The target is a coiled coil domain-containing protein from Desulfofustis glycolicus: MSMKDAYQQKIEAQLDEWKAEIEKMKARAKDADADGQLEYYKQIDELRMKQEAAREKLSELKRAGEDAWEDLKSGMELAWDSLGDAMKSARSRFK

The starting antibody Fv, numbered sequentially along each chain: VH: EVQLVESGGGLVQPGGSLRLSCAASGFTLETFGIHWVRQAPGKGLEWVASIYLFYDITYYADSVKGRFTISADTSKNTAYLQMNSLRAEDTAVYYCARGSVLLELDYWGQGTLVTVSS VL: DIQMTQSPSSLSASVGDRVTITCRASQSIKNDLAWYQQKPGKAPKLLIYSSDTLQSGVPSRFSGSRSGTDFTLTISSLQPEDFATYYCQQSRLLSTTFGQGTKVEIK

Here is the predicted structure of the unmutated complex.
Amino acid sequence: MSMKDAYQQKIEAQLDEWKAEIEKMKARAKDADADGQLEYYKQIDELRMKQEAAREKLSELKRAGEDAWEDLKSGMELAWDSLGDAMKSARSRFK
Amino acid sequence: EVQLVESGGGLVQPGGSLRLSCAASGFTLETFGIHWVRQAPGKGLEWVASIYLFYDITYYADSVKGRFTISADTSKNTAYLQMNSLRAEDTAVYYCARGSVLLELDYWGQGTLVTVSS
Amino acid sequence: DIQMTQSPSSLSASVGDRVTITCRASQSIKNDLAWYQQKPGKAPKLLIYSSDTLQSGVPSRFSGSRSGTDFTLTISSLQPEDFATYYCQQSRLLSTTFGQGTKVEIK
């Protein structure tokens, strides 16, 4: 398994785990009153938009050859860090 | 490239029905919300209806509640607005738009004209 | 429902002018406000969201600000392509509402 393949598998697994966390947040938000539901849904949507951006970057990286993937790795890591920070912050609000 | 294309507009008599379509490309309806916003001739923008498949939400303006139904077909990546019991005041250009962070309408279609007159 | 009162309804201005459009919410909407530009025969275009955040691809001469329930769109130096109608939108509630619009015309 190449370094690129190992990196891709790690990213895919983390994105899948965060997708499952987002589903749990949606389930939790469903129990809130009407005003609280909207506020939670806006926060969830920010996470989902970041997740979509990260998946798009991963798709670019998967299509890249070994020479080009190192350049794309930086963009993927920025998207990853942004999403990870947002997930961490959201967990504290969705106890 | 994100695109939204409306279709199905036309001339209809009061009390009649029309179904508008919003064909989306460059994104999936499971990920983003779709909104219908209308604009009567020479007037401002009025939100009509929204669908968010991820949240199982459909929501309607009071002026159309009970008469209009928003829906989506994920296999065709297309949203629909079924308009029943049409009135003269429903005459407008109907836009569909994509919602980012729920209600930030970042991409819009070209609009389709609905004229309700005798 | 949250009402958005936009002013002025129209204004005339020259290229290079500083233009200010205001929008007042009938209750607190925090920063849940967007600004749109619409040219005749075209769909609206998102300019600003979250009261002051520029949408990608929008020129930096556009800016937004908030003071309580009063929101302002500013065009620092009006360009020929900026003659259009501008709308604010509250996104605080699912029942989103728009201001009535401000038409910016060439003097």

Every structure and binding effect here is a computer model's prediction, and none has been measured.

What happens with heavy-chain Y to D at position 55?

Prediction: The mutant is a poorer predicted binder than the starting design. The tyrosine rests against target K26, Y41 and D45, hydrogen bonding to D45 and the Y41 backbone. The model cannot place the mutant reliably, but aspartate lacks the ring and would probably be repelled by target D45.

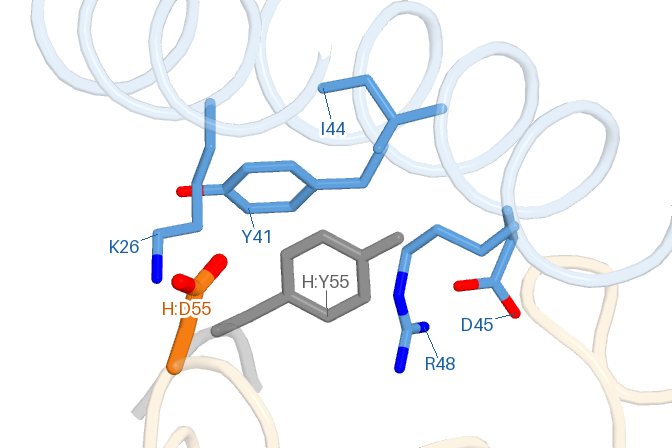
Heavy-chain Y (gray) to D (orange) at position 55, overlaid on the earlier pose with target K26, Y41 and D45 (blue). The close-ups each come from a single predicted structure, whose polar contacts are dashed; some don't hold up in repeat predictions, and the text doesn't count them.

What about heavy-chain Y to M at position 55?

Prediction: Predicted affinity decreases again, and the pose is uncertain. Methionine is uncharged, so repulsion cannot explain both results. The likelier common cause is the loss of tyrosine's flat ring and hydrogen-bonding hydroxyl.

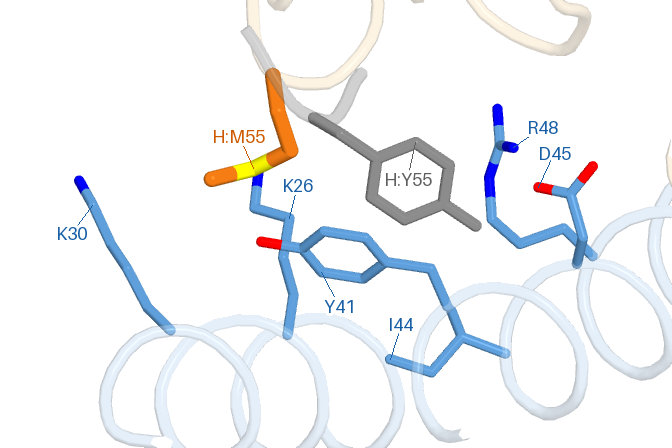
Heavy-chain Y to M at position 55, overlaid on the earlier pose near target K26, Y41 and D45.

How does light-chain D to V at position 32 fare?

Prediction: Predicted affinity is about the same, and the starting design remains the current lead. The aspartate's salt bridge to target K42 disappears, and heavy-chain L102 loses its packing against target Y41 and D45. Valine finds no lasting partner, which suggests the bridge is dispensable.

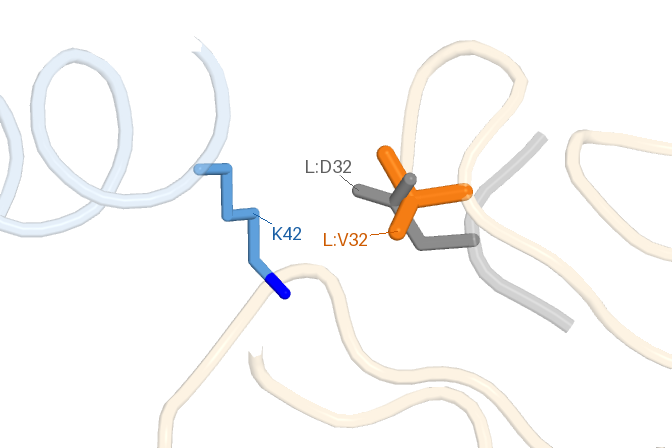
Light-chain D to V at position 32, beside target K42.

What does heavy-chain I to L at position 57 do?

Prediction: By the model, this mutant is about as likely to bind as the current lead, and it is not kept. Both of these similar hydrophobic side chains lie against target Y41. Light-chain R92 ends up near target K42, another positive charge, with no evident net cost.

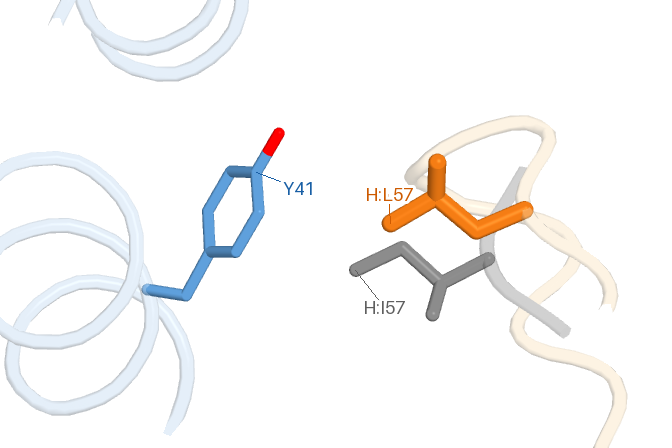
Heavy-chain I to L at position 57, beside target Y41.

What comes of heavy-chain V to H at position 101?

Prediction: The mutant is predicted to bind more tightly and becomes the current lead. Valine, in the CDR-H3 loop, simply leans on target E46. Histidine keeps that contact and adds a backbone hydrogen bond with target D45. A polar ring plausibly suits this acidic stretch of helix better than a purely hydrophobic side chain.

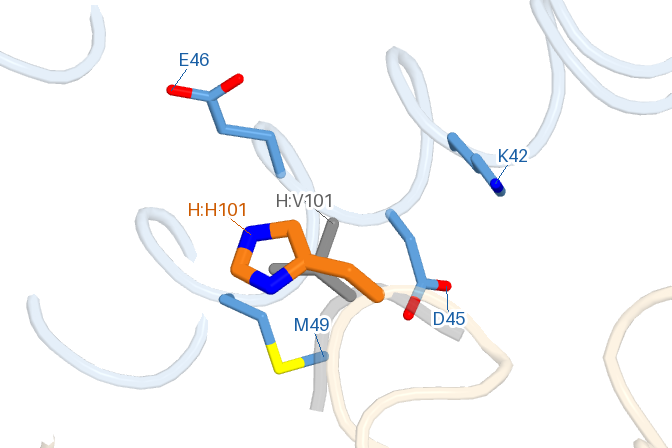
Heavy-chain V to H at position 101, with target K42, D45, E46 and M49.

What if heavy-chain Y to N at position 55 comes with light-chain S to D at position 91 and L to Y at position 93?

Prediction: Predicted affinity decreases sharply. In the current lead, heavy-chain Y55 nestles among target K26, Y41, I44 and D45, light-chain S91 has a backbone hydrogen bond with target K42, and light-chain L93 grazes target L38. No dependable pose emerges for the mutant. Earlier results make the lost tyrosine a suspect, but the three effects cannot be separated.

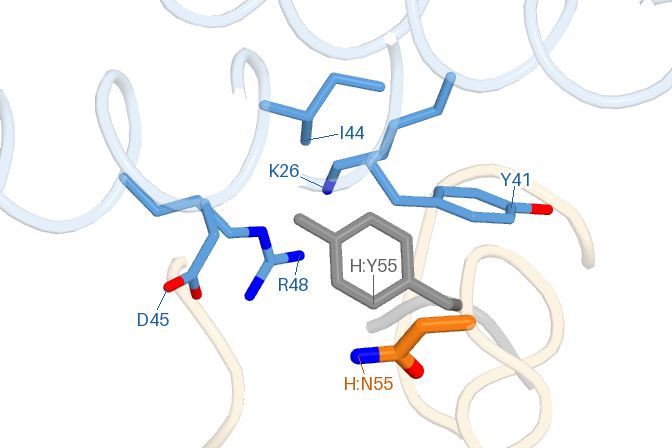
Heavy-chain Y to N at position 55, among target K26, Y41, I44 and D45.

How does light-chain S to M at position 91 play out?

Prediction: The model finds this mutant less likely to bind. Its placement is unresolved, so the fate of the backbone hydrogen bond with target K42 is unknown. Methionine may be too bulky for the spot that serine occupies in CDR-L3.

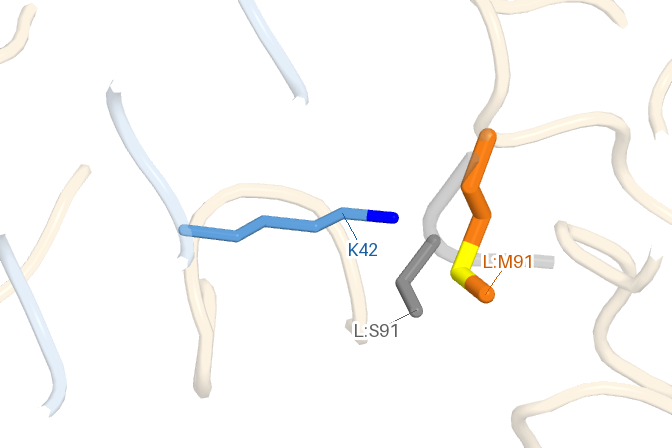
Light-chain S to M at position 91, near target K42.

What follows from heavy-chain F to Q at position 54, plus light-chain R to K at position 92 and L to A at position 94?

Prediction: This is a poorer predicted binder. Before the change, heavy-chain F54 lies against target E23, K26 and R48, light-chain R92 forms a salt bridge with target E39, and light-chain L94 touches target L38. The new contacts are uncertain. Lysine preserves the charge, but glutamine and alanine both give up hydrophobic surface, which may account for the decline.

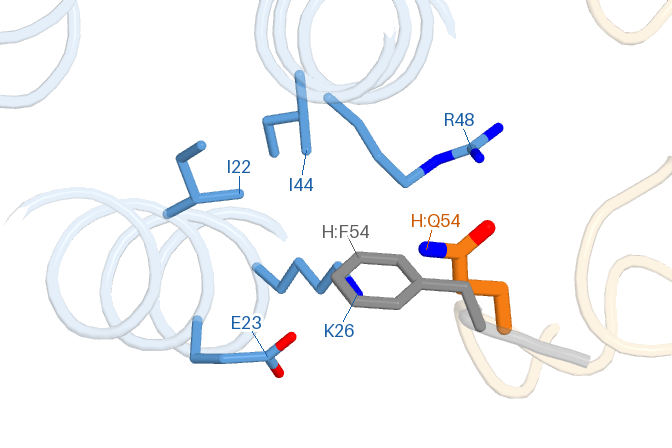
Heavy-chain F to Q at position 54, with target E23, K26 and R48.

What about three heavy-chain mutations, Y to R at position 52, I to T at position 57 and L to F at position 102?

Prediction: Predicted affinity hardly moves, so the current lead stays. Heavy-chain R52 forms a salt bridge with target D45 where tyrosine had no stable contact, but it also sits near the positive target R48. Threonine loses isoleucine's contact with target Y41, and phenylalanine trades leucine's contact with target K42 for L38. Heavy-chain H101 gains a hydrogen bond to target E46 while losing its packing there and its backbone bond with target D45. The gains and losses seem to cancel.

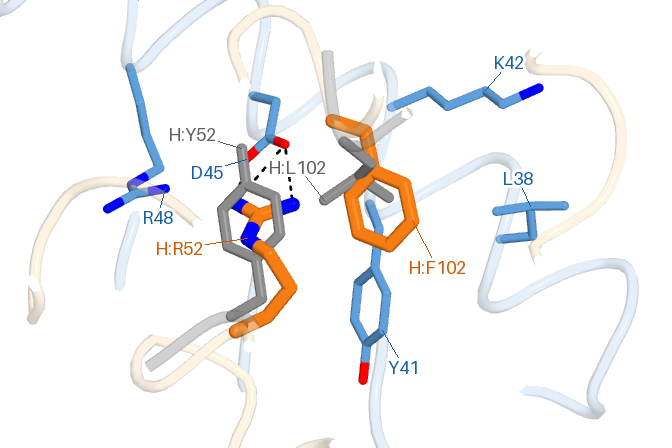
Heavy-chain L to F at position 102 and Y to R at position 52, with target L38, Y41, D45 and R48.

What is the effect of heavy-chain T to A at position 31?

Prediction: The mutant is predicted to bind more weakly. This CDR-H1 threonine touches target E52 and makes a backbone hydrogen bond with target R48. Alanine may be too small to keep the E52 contact, though the model offers no trustworthy pose to check.

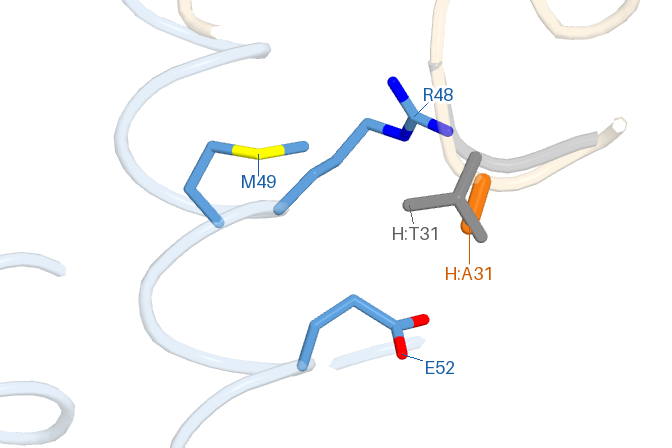
Heavy-chain T to A at position 31, with target R48, M49 and E52.

How do heavy-chain F to I at position 32 and S to L at position 100 combine with light-chain S to Q at position 91?

Prediction: Together they lower predicted affinity, leaving the pose in doubt. In the current lead, heavy-chain F32 rests on target M49, heavy-chain S100 brushes target D45 and M49, and light-chain S91 bonds with target K42. Losing the aromatic ring or crowding the light-chain site could be responsible, but this mutant isolates neither.

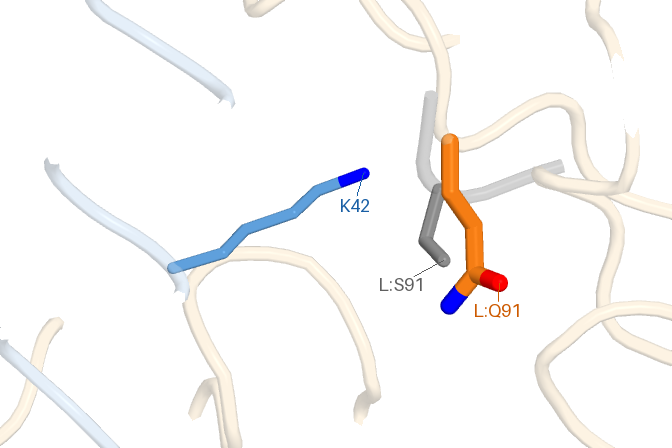
Light-chain S to Q at position 91, near target K42.

And heavy-chain F to Y at position 32 and Y to P at position 52, with light-chain S to A at position 91?

Prediction: By the model, binding is far less likely. The contacts at stake are again with target M49 and K42, and the mutant cannot be placed with any certainty. Heavy-chain Y52 has no consistent target contact, but proline restricts the backbone and might distort CDR-H2, the loop carrying heavy-chain F54 and Y55. The other two mutations could also contribute.

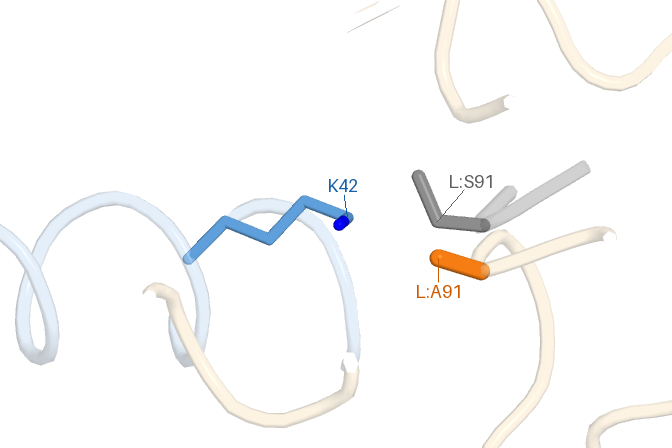
Light-chain S to A at position 91, near target K42.

What happens with heavy-chain L to S at position 102?

Prediction: Predicted affinity increases, making this the current lead. Leucine lies against target Y41, K42 and D45 and has a backbone hydrogen bond with D45, whereas serine only skims K42. Elsewhere, heavy-chain T28 and T31 gain hydrogen bonds with target E52, and heavy-chain S100 settles against target D45. Light-chain D32 and S91 let go of target K42, and heavy-chain H101 leaves target E46. The smaller residue may let the heavy chain seat better, though the contacts alone do not explain the gain.

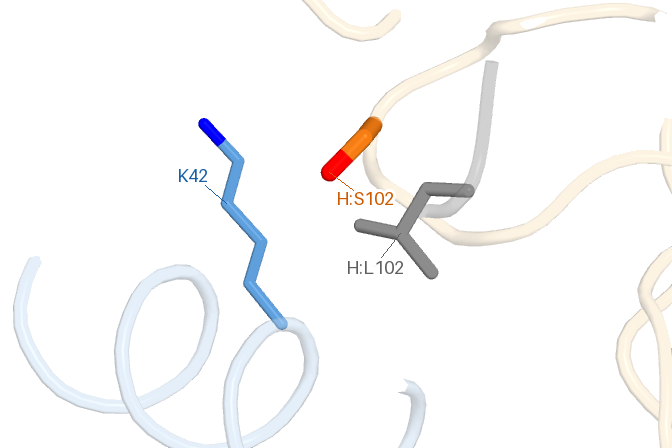
Heavy-chain L to S at position 102 beside target K42, with the old binder overlaid on the new pose.

How does heavy-chain F to N at position 54 fare?

Prediction: It is a much poorer predicted binder. Phenylalanine spans target I22, E23, K26 and R48, with a backbone hydrogen bond to K26. Long charged side chains have hydrocarbon stems that make good surfaces for a ring. Small, polar asparagine probably cannot cover them, although its pose is unresolved.

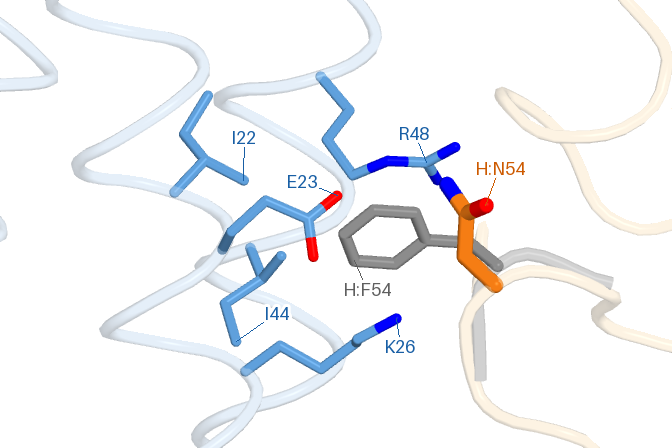
Heavy-chain F to N at position 54, overlaid on the earlier pose with target I22, E23, K26 and R48.

What if heavy-chain S to R at position 100 and S to E at position 102 join light-chain L to M at position 94?

Prediction: Predicted affinity falls steeply, and the model settles on no reliable arrangement. In the current lead, heavy-chain S100 meets target D45 and M49, heavy-chain S102 grazes target K42, and light-chain L94 contacts target L38. The new charges look complementary to target D45 and K42, but such long side chains may not fit. No single mutation can be blamed.

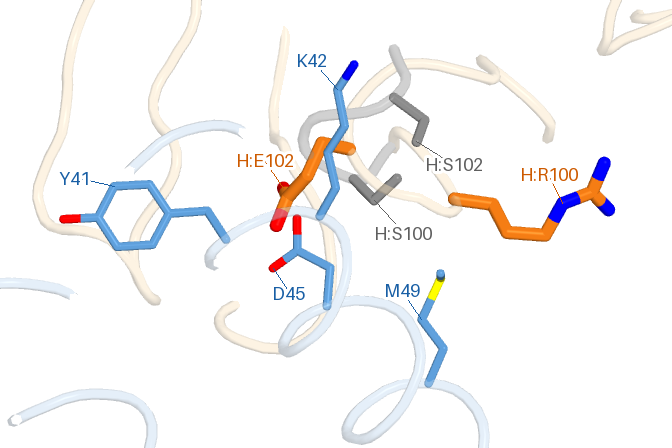
Heavy-chain S to E at position 102 and S to R at position 100, overlaid on the earlier pose with target K42, D45 and M49.

What comes of heavy-chain T to S at position 28, F to Y at position 54 and S to L at position 100?

Prediction: The mutant is a better predicted binder and takes over as the current lead. Tyrosine keeps a ring against target E23, K26 and R48, loses the I22 contact and adds a hydrogen bond to E23. Leucine meets target D45 and M49 as serine did, offering the methionine more hydrophobic surface. Light-chain D32 and R92 regain salt bridges with target K42 and E39, respectively. Against this, target E52 loses its backbone bond with heavy-chain position 28 and its packing with heavy-chain T31, and heavy-chain H101 no longer presses against target D45. The credit belongs to the three mutations as a set.

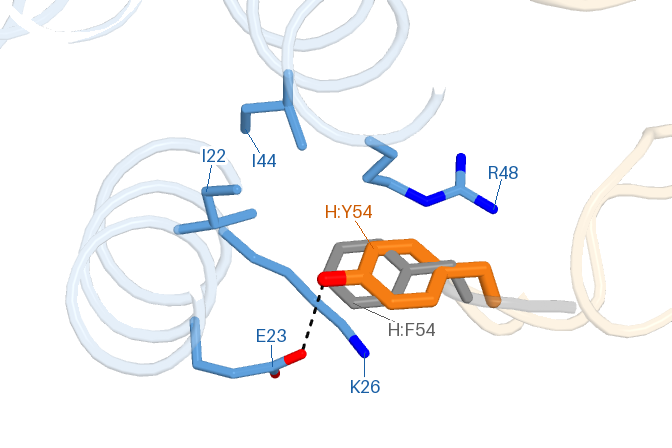
Heavy-chain F to Y at position 54, with target I22, E23, K26 and R48.

What does heavy-chain Y to M at position 55 do in this background?

Prediction: The mutant is predicted to bind far more weakly. Methionine still touches target K26, Y41 and I44, and adds packing and a backbone hydrogen bond with target K30. However, tyrosine's hydrogen bonds to target Y41 and D45 are gone. Heavy-chain Y54 picks up target D45 while losing its bond to E23 and its packing against K26. Hydrophobic contact apparently cannot replace the tyrosine's polar anchoring.

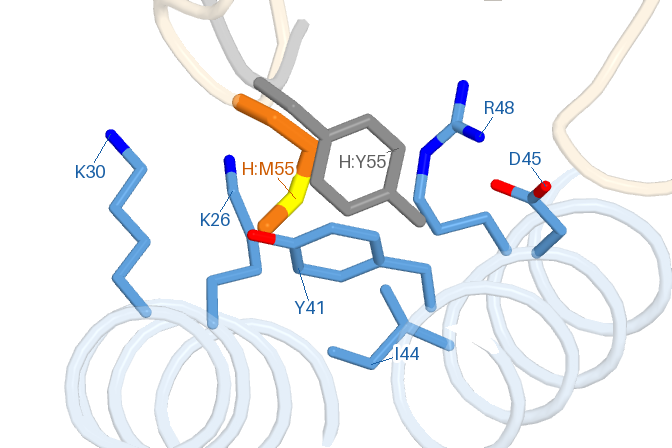
Heavy-chain Y to M at position 55, with target K26, K30, Y41, I44 and D45.

What about heavy-chain T to D at position 31?

Prediction: The model rates this mutant much less likely to bind. Threonine hydrogen bonds to target E52 and has a backbone bond with target R48. Aspartate forms a salt bridge with that arginine instead, but puts a negative charge beside the glutamate. Heavy-chain L100 also loses contact with target D45, and heavy-chain H101 trades target L38 and Y41 for M49. Repulsion and disturbed packing probably outweigh the new bridge.

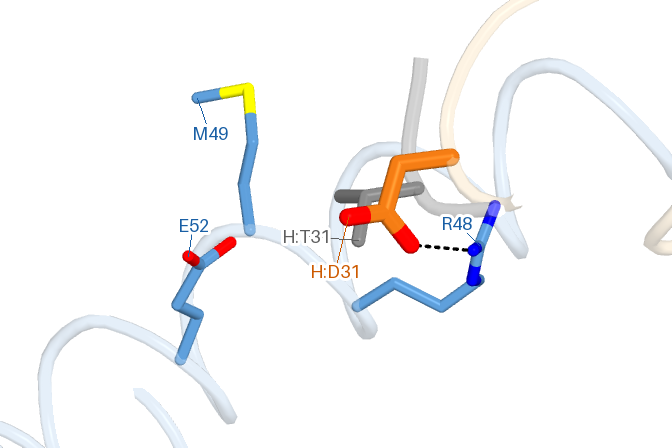
Heavy-chain T to D at position 31, with target R48, M49 and E52.

The best design overall carries five heavy-chain mutations: T to S at position 28, F to Y at position 54, S to L at position 100, V to H at position 101 and L to S at position 102. It is a far better predicted binder than the start, with moderate confidence in its modelled interface.

Its sequence: VH: EVQLVESGGGLVQPGGSLRLSCAASGFSLETFGIHWVRQAPGKGLEWVASIYLYYDITYYADSVKGRFTISADTSKNTAYLQMNSLRAEDTAVYYCARGLHSLELDYWGQGTLVTVSS VL: DIQMTQSPSSLSASVGDRVTITCRASQSIKNDLAWYQQKPGKAPKLLIYSSDTLQSGVPSRFSGSRSGTDFTLTISSLQPEDFATYYCQQSRLLSTTFGQGTKVEIK

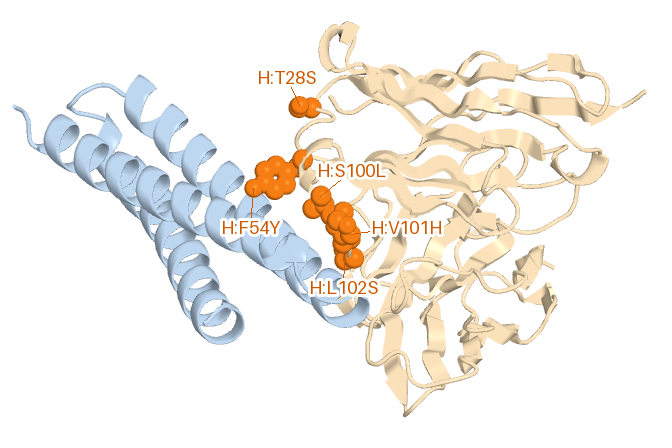
The whole final complex, with the target pale blue, the binder pale orange and side chains that differ from the start as orange spheres.

On this helical target, the predictions favor two neighboring aromatic residues in CDR-H2. Heavy-chain position 55 wants tyrosine, whose ring meets target K26, Y41 and I44 while it hydrogen bonds to Y41 and D45. Heavy-chain position 54 wants phenylalanine or tyrosine across target E23, K26 and R48. Heavy-chain position 31 does best with threonine, which is polar but neutral between the oppositely charged target R48 and E52.

In CDR-H3, the model prefers histidine at heavy-chain position 101, bonding with target D45, and a small serine at 102. Leucine at heavy-chain position 100 joins heavy-chain F32 against target M49, though it is only tested in combination. At the light-chain edge, the favored design keeps S91 and rests L94 on target L38, while the salt bridge to target K42 appears optional.

The predictions argue against removing either of those CDR-H2 rings, putting a bulky residue at light-chain position 91, or adding a charge to pair with one target residue when a like charge sits next to it.